# Reading a minibinder's interface with acylphosphatase

The target is acylphosphatase from Methanococcoides burtonii, a small enzyme that hydrolyses acyl phosphates. Its binding site consists of a helix and the exposed edge of a neighbouring β-strand.

Target sequence: MNTTDDVSCAEIYVSGRVQGVYFRGFTQKTATSLGLMGYAQNLPDGRVKVVAQGKRSCISELLDHLHIGPELSNVECIEVGWMGLSDTFTDFFIKR

Starting minibinder, 63 residues: MILFILTVIFRLDGVEKAVPLIFPNATKEEQNEAVREVLKFVYKNYKHYPYILKLEMKEVEVN

In silico complex, binder last:
């Protein structure tokens, strides 16, 4: 068993038809069910930014859901950067 | 014929690398499974070099 299912933080950018299709709501619902904290945010360039903090295995599971996305979406690209821990998140929210 | 192209892009020693995985006539279910397998592979190997940089997914029609 991996003894280092450590708390991690990921910065995720999702491209495609991902705005105006309930992607942030889908992300919030999924992340919350996985016990992840952070936020989902529409960016001016048309991407959705997702910051997720929690168990590394749960962040990996979130990514598996994000590439599928909600029914009306079409995900063309997912970019992931890993960050140092942030201790500021107490829930998963939709950020403006 | 439609090709599903899953491109895995990562950075190694400051150099961006791209590995295309090509799946002919893949159903949506097969496409999703291919992405899941890549994510699983990256998760298993993440402890040494945690750079998943980018996954690009596209379909290309070949006449």
């Amino acid at each position: 068993m991996n003894t280092t299912d450590d708390v991690s933080c990921a910065e995720i950018y999702v491209s495609g038809r991902v705005q105006g299709v309930y992607f942030r709501g889908f992300t919030q619902k999924t992340a919350t069910s996985l016990g992840l904290m952070g936020y989902a945010q529409n960016l001016p360039d048309g991407r959705v930014k997702v910051v997720a903090q929690g168990k590394r295995s749960c962040i990996s599971e979130l990514l598996d859901h994000l590439h599928i996305g909600p029914e009306l979406s079409n995900v063309e690209c997912i970019e992931v950067g890993w960050m140092g821990l942030s201790d500021t998140f107490t829930d998963f929210f939709i950020k403006r | 014929m439609i090709l599903f192209i899953l491109t895995v892009i990562f950075r190694l020693d400051g150099v961006e690398k791209a590995v295309p995985l090509i799946f002919p006539n893949a159903t949506k279910e097969e496409q999703n499974e291919a992405v899941r397998e890549v994510l699983k592979f990256v998760y298993k190997n993440y402890k040494h070099y945690p750079y998943i940089l980018k996954l690009e997914m596209k379909e290309v029609e070949v006449n």

The binder's first helix lies against the target helix spanning R56 to I68, while its third strand pairs with the target strand spanning V75 to W82. All structures and binding effects here are computed predictions, not experimental findings.

Each round applies swaps to the working design, the best binder so far, and is judged against it. Residues belong to the binder unless marked as the target's.

## The paired strand and the helix beside it

Is I52L+L53F+M57V predicted to strengthen or weaken binding? I52 grazes target V80, L53 and M57 make backbone hydrogen bonds with target V80 and E76 respectively, and M57 rests against target E76 and C77.

It is predicted to weaken binding greatly. No reliable complex emerges, so the loss cannot be traced to a particular contact.

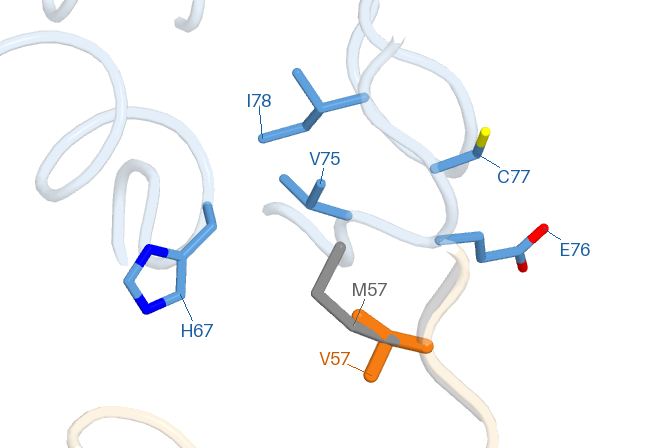
M57V near target E76 and C77, with the old side chain gray, the new one orange and target residues blue. Dashes in these pictures mark polar contacts in a single prediction; a bond that most other predictions lack is treated as absent in the text.

Y43 lies against target R56, S57 and S60, and L55 pairs with the backbone of target I78. Should Y43W+L55H bind more tightly or more loosely?

Far more loosely, by prediction. W43 additionally reaches target W82, but the binder shifts: H55 hydrogen-bonds to target H67 and pairs with target E76, while L53 and M57 lose their backbone partners. The altered strand register plausibly outweighs the new contacts.

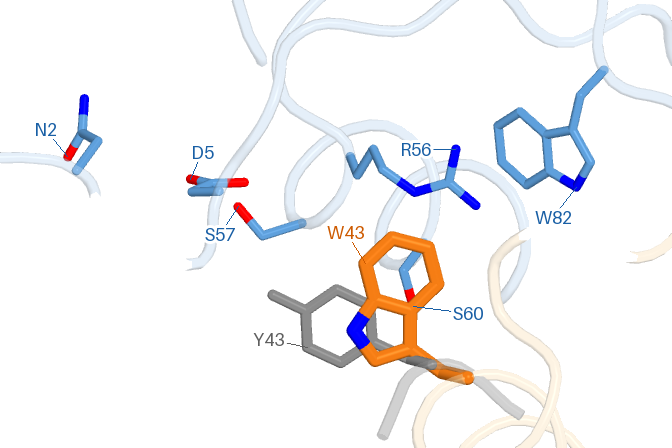
Y43W beside target R56, S57, S60 and W82.

R36 skims target D64 and H67, Y46 leans on target R56 and W82, and K54 lies across target C77 and E79. Does R36N+Y46F+K54Y help, hurt or make no difference?

It hurts predicted binding badly. The binder's placement becomes uncertain, and no single swap can be blamed.

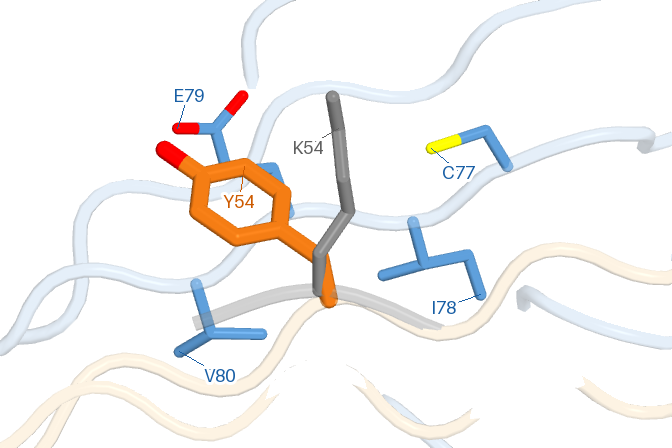
K54Y near target C77 and E79, with the variant laid onto the earlier design's pose.

Loop residue K47 only brushes target R56, as I52 does target V80. Is K47D+I52F affinity-enhancing, affinity-reducing or affinity-neutral?

It is about neutral in the prediction and is not kept. Both new side chains stay at the fringe, which may explain why a reversed charge and an added ring matter so little.

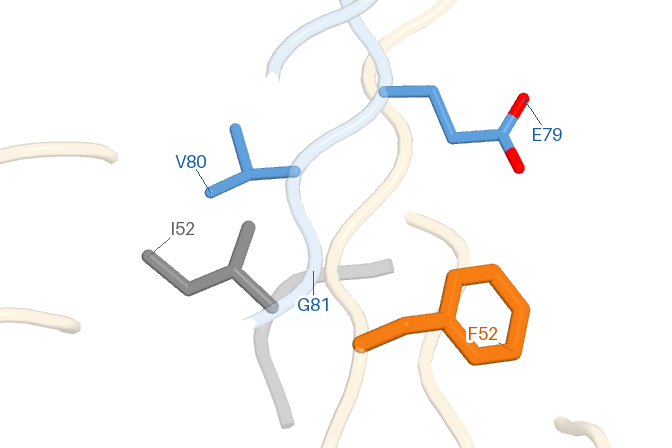
I52F alongside target E79, V80 and G81.

Does R36D+Y46A gain or lose affinity? It replaces the arginine grazing target D64 and H67 and the tyrosine against target R56 and W82.

It loses much of its predicted affinity and has no dependable binding mode. Alanine cannot cover the surface a ring does, and aspartate may repel target D64.

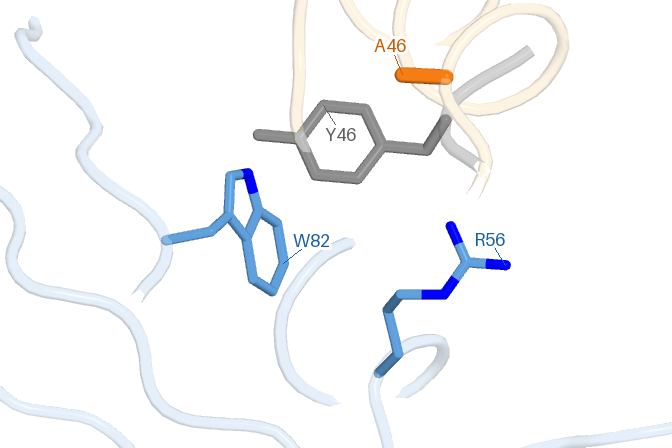
Y46A next to target R56 and W82.

Might Y46E+L53Y be expected to bind more poorly? Y46 contacts target R56 and W82, and L53 pairs with target V80.

Yes, poorer binding is expected. E46 forms a salt bridge with target R56 and still meets target W82, while Y53 keeps the backbone bond. These contacts do not explain the decline.

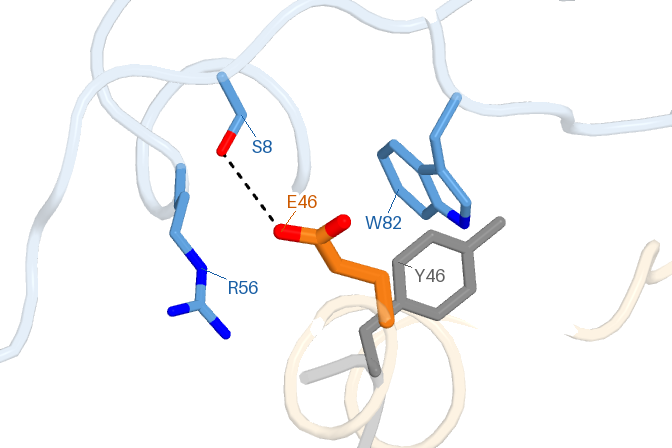
Y46E near target R56 and W82, with the old binder laid onto the new pose.

R36 lightly touches target D64 and H67, as loop residue P50 does target W82. Is R36Q+P50S predicted to strengthen or weaken binding?

It is predicted to weaken it sharply, leaving the complex poorly defined. Losing a positive charge near target D64, or proline's restraint on the loop, could contribute.

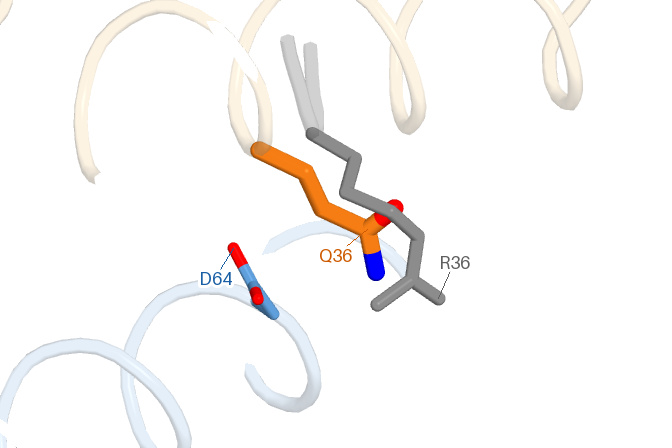
R36Q opposite target D64.

Along the helix, N32 meets target I68, L39 meets target L63, and Y46 meets target R56 and W82. Would N32R+L39S+Y46G hold the target more tightly or more loosely?

Much more loosely, as modelled, with no trustworthy placement. Serine and glycine remove packing surface, and glycine may also destabilise the helix.

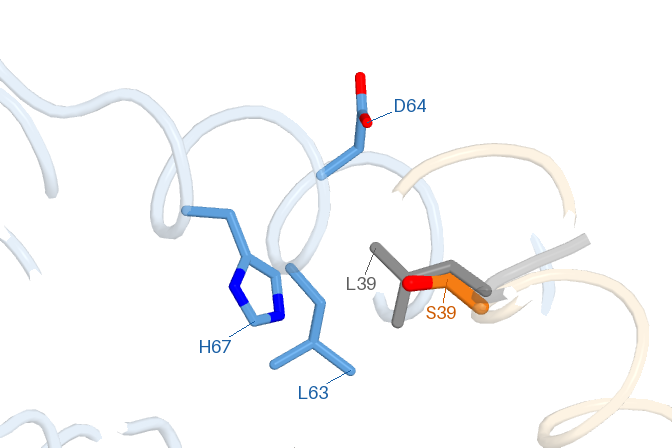
L39S facing target L63, D64 and H67.

N32 sits against target I68, and K54 against target C77 and E79. Does N32H+K54W help, hurt or change nothing?

It helps predicted binding greatly and becomes the working design. H32 keeps the contact with target I68 and adds a backbone hydrogen bond to target H67. W54 covers target C77 and E79, and K47 gains a backbone hydrogen bond to target R56. The added bonds and broad indole ring may seat the binder better, though neither swap is tested alone.

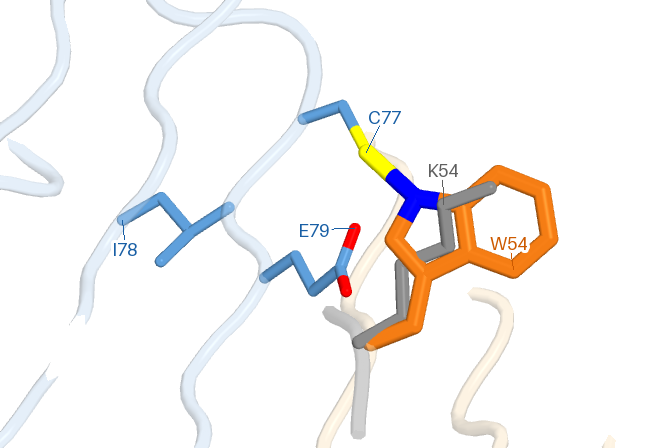
K54W over target C77, I78 and E79.

## The connecting loop and its neighbours

Y46 now only grazes target R56, and E56 skims target E76 and C77. Does Y46E+E56H enhance, reduce or preserve affinity?

It strongly reduces predicted affinity. Both positions remain peripheral, but K47 loses its bond to target R56, and Y49 replaces Y51 against target W82. The cost may come indirectly, through the loop.

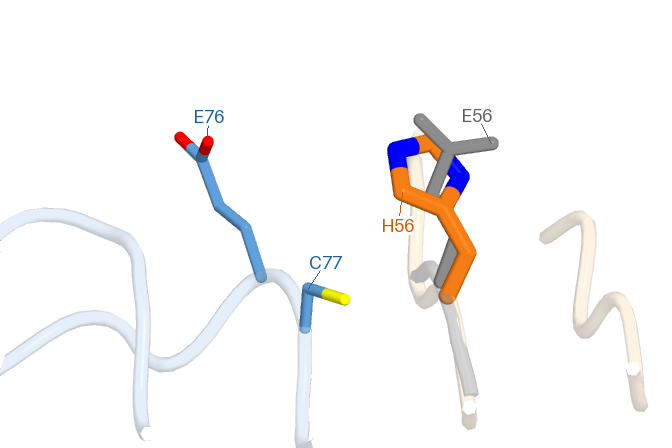
E56H beside target E76 and C77.

H32 engages target H67 and I68, H48 brushes target T3 and R56, and Y51 rests on target W82. Does H32T+H48L+Y51F gain or lose affinity?

It is computed to lose a great deal, and no convincing complex forms. Removing the H32 contacts may matter, but the loop swaps could too.

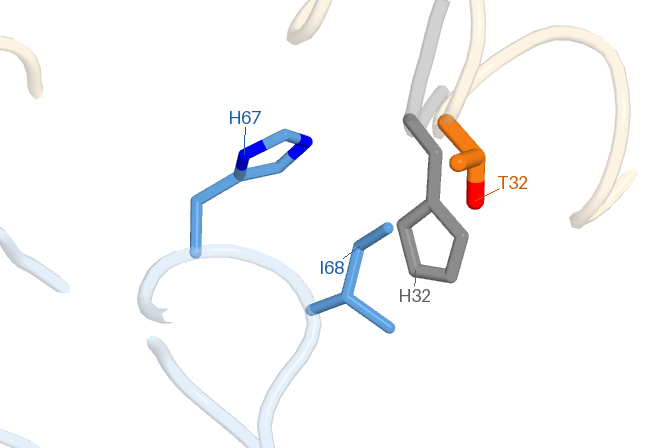
H32T near target H67 and I68, with the variant laid onto the earlier design's pose.

L39 presses on target L63, while P50 just reaches target W82 and I52 skims target E79 and V80. Might L39I+P50N+I52T bind more poorly?

No, it is expected to bind better, and all three swaps enter the working design. N50 hydrogen-bonds to target R56 and settles against target W82. I39 and T52 keep their predecessors' contacts, while M57 loses its packing with target C77. The new loop contacts are a plausible, though unisolated, source of the gain.

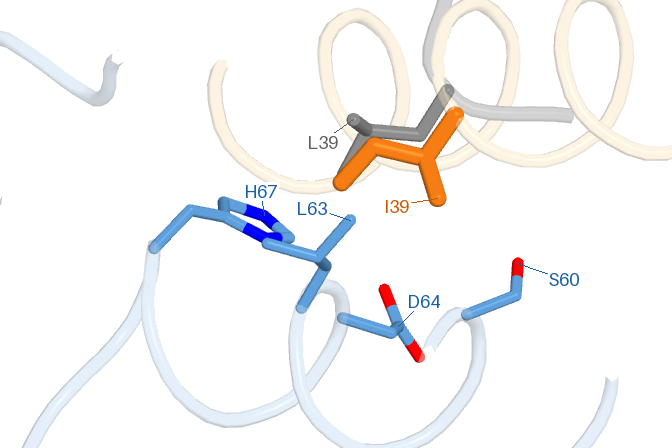
L39I among target S60, L63, D64 and H67.

Y43 now hydrogen-bonds to target D5 and covers target R56, S57 and S60. Y51 meets target W82, and L53 pairs with target V80. Is Y43H+Y51I+L53M predicted to strengthen or weaken binding?

It is predicted to weaken it severely. M53 preserves the pairing, but H43 bonds to target S60 instead of D5, and I51 scarcely reaches target W82. Y49 and N50 also lose their bonds to target R56, suggesting that the tyrosines help position the loop.

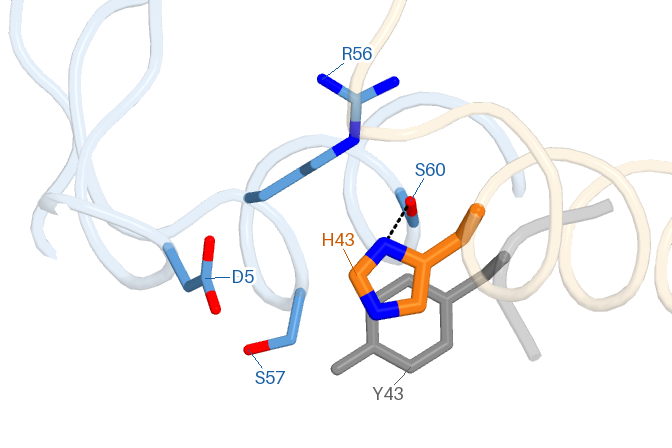
Y43H among target D5, R56, S57 and S60.

N25 has no steady target contact, N50 engages target R56 and W82, and T52 grazes target E79 and V80. Should N25K+N50P+T52D bind more tightly or more loosely?

Far more loosely, by prediction, with its position unresolved. Proline lacks asparagine's hydrogen-bonding amide, though earlier working designs accommodate it. Repulsion between D52 and target E79 may add to the cost.

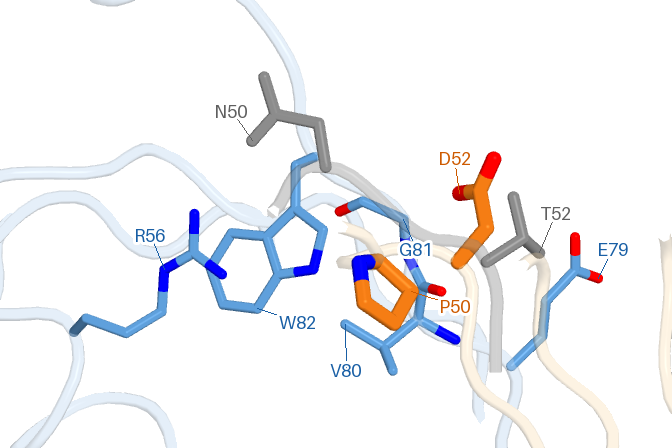
N50P+T52D near target R56, E79 and W82, with the variant laid onto the earlier design's pose.

## The helix face and the adjoining strand

V35 rests on target H67, I39 rests on target L63, and E56 brushes target E76 and C77. Is V35E+I39L+E56S helpful, harmful or neutral?

It is very harmful to predicted binding, and the binder cannot be placed reliably. Earlier working designs carry leucine at 39, so a charge at the packed position 35 is a likelier cause.

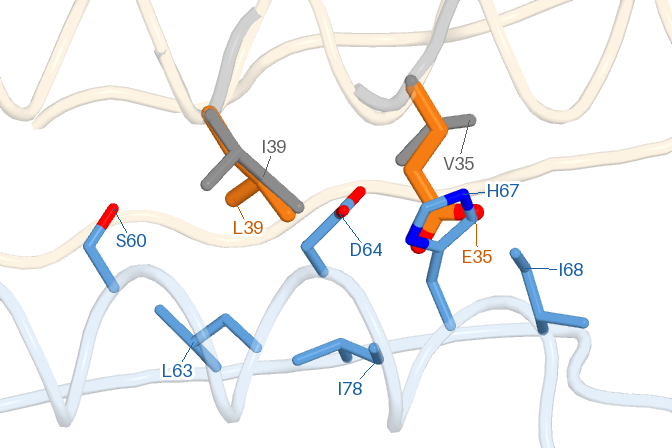
V35E+I39L near target L63, D64 and H67, with the variant laid onto the earlier design's pose.

Y43 contacts target D5, R56, S57 and S60, and Y49 makes a backbone hydrogen bond to target R56. Is Y43K+Y49K affinity-enhancing, affinity-reducing or neutral?

It is affinity-reducing, as modelled. K49 retains the backbone bond, but K43 keeps only target S60, and R36 loses the salt bridge it now makes with target D64. Flexible lysine seems a poor substitute for the ring at 43.

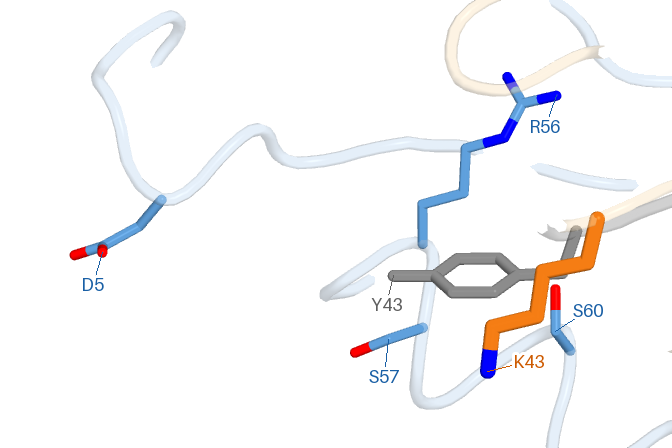
Y43K facing target D5, R56, S57 and S60.

R36 forms its salt bridge with target D64, and L55 pairs with target I78. Does R36E+L55K gain or lose affinity?

It loses heavily in the prediction. E36 puts a negative charge beside target D64, and the binder shifts so that K55 pairs with target E76. H32 loses its bond to target H67, as do Y49 and N50 to target R56. Both repulsion and the slipped strand probably contribute.

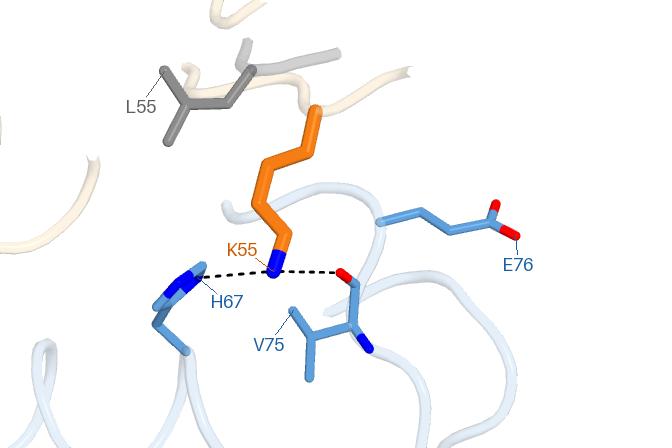
L55K near target H67, V75 and E76, with the old binder laid onto the new pose.

Might R36N+L55F+M57K be expected to bind more poorly? R36 engages target D64, L55 pairs with target I78, and M57 pairs with target E76 while resting on target V75.

Yes, much poorer binding is expected. The strand pairing survives, and N36 and K57 both hydrogen-bond to target H67, but H32's bond to that residue disappears. The new bonds apparently cannot replace the salt bridge and methionine's nonpolar packing.

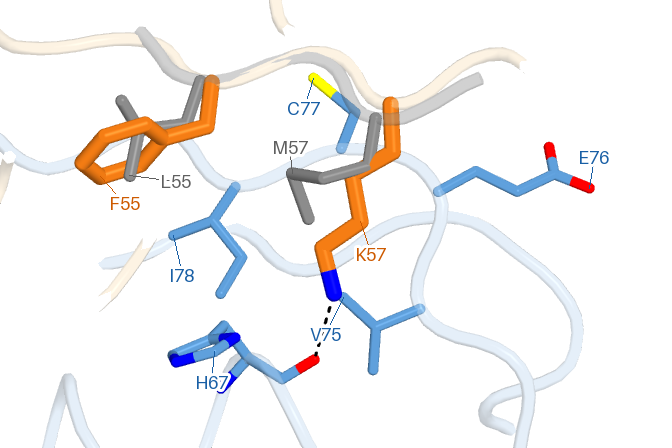
L55F+M57K beside target H67, V75, E76 and I78.

With R36 bridging to target D64 and Y49 bonded to target R56, is R36E+Y49W predicted to strengthen or weaken binding?

It is predicted to weaken it greatly, with no well-defined complex. The result fits a preference for positive charge opposite target D64, although bulky W49 may also interfere.

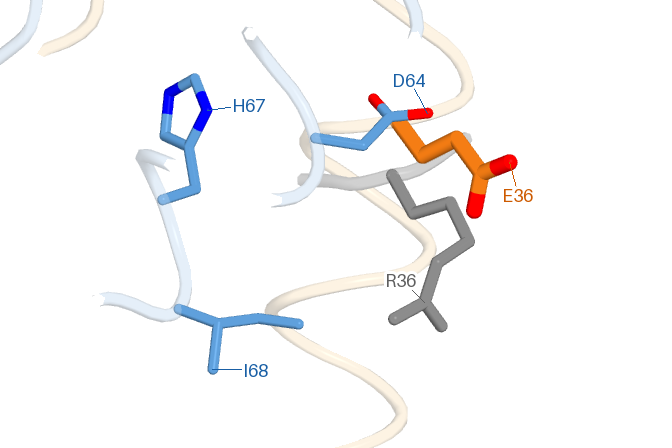
R36E near target D64, H67 and I68.

## The whole interface

The best design overall carries N32H+L39I+P50N+I52T+K54W. It is predicted to bind far better than the starting binder, with a confidently modelled interface.

Final sequence: MILFILTVIFRLDGVEKAVPLIFPNATKEEQHEAVREVIKFVYKNYKHYNYTLWLEMKEVEVN

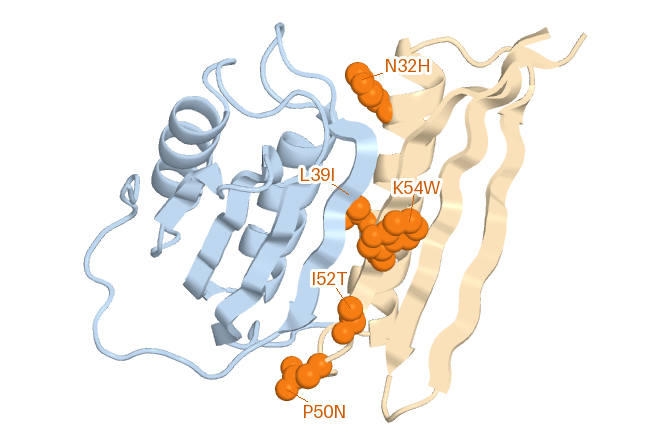
The final complex, with the target pale blue, the binder pale orange and side chains that differ from the start as orange spheres.

Along the binder's helix, the predictions favor histidine at 32 beside target H67 and I68, nonpolar side chains at 35 and 39 against target H67 and L63, arginine at 36 opposite target D64, and tyrosine at 43 spanning target D5, R56, S57 and S60. In the loop, they favor a hydrogen-bonding asparagine at 50 and tyrosine at 51, gathered around target R56 and W82.

On the strand, they favor backbone pairing of L53, L55 and M57 with target V80, I78 and E76, with tryptophan at 54 covering target C77 and E79. Peripheral position 52 accommodates isoleucine, phenylalanine or threonine.

Because the swaps come in groups, these preferences are inferences. The predictions argue against removing R36 or Y46, trading away the Y43 ring, and putting polar or charged side chains at 35, 39, 55 or 57. An extra hydrogen bond or salt bridge is not enough to improve predicted binding, especially when packing or strand register is lost.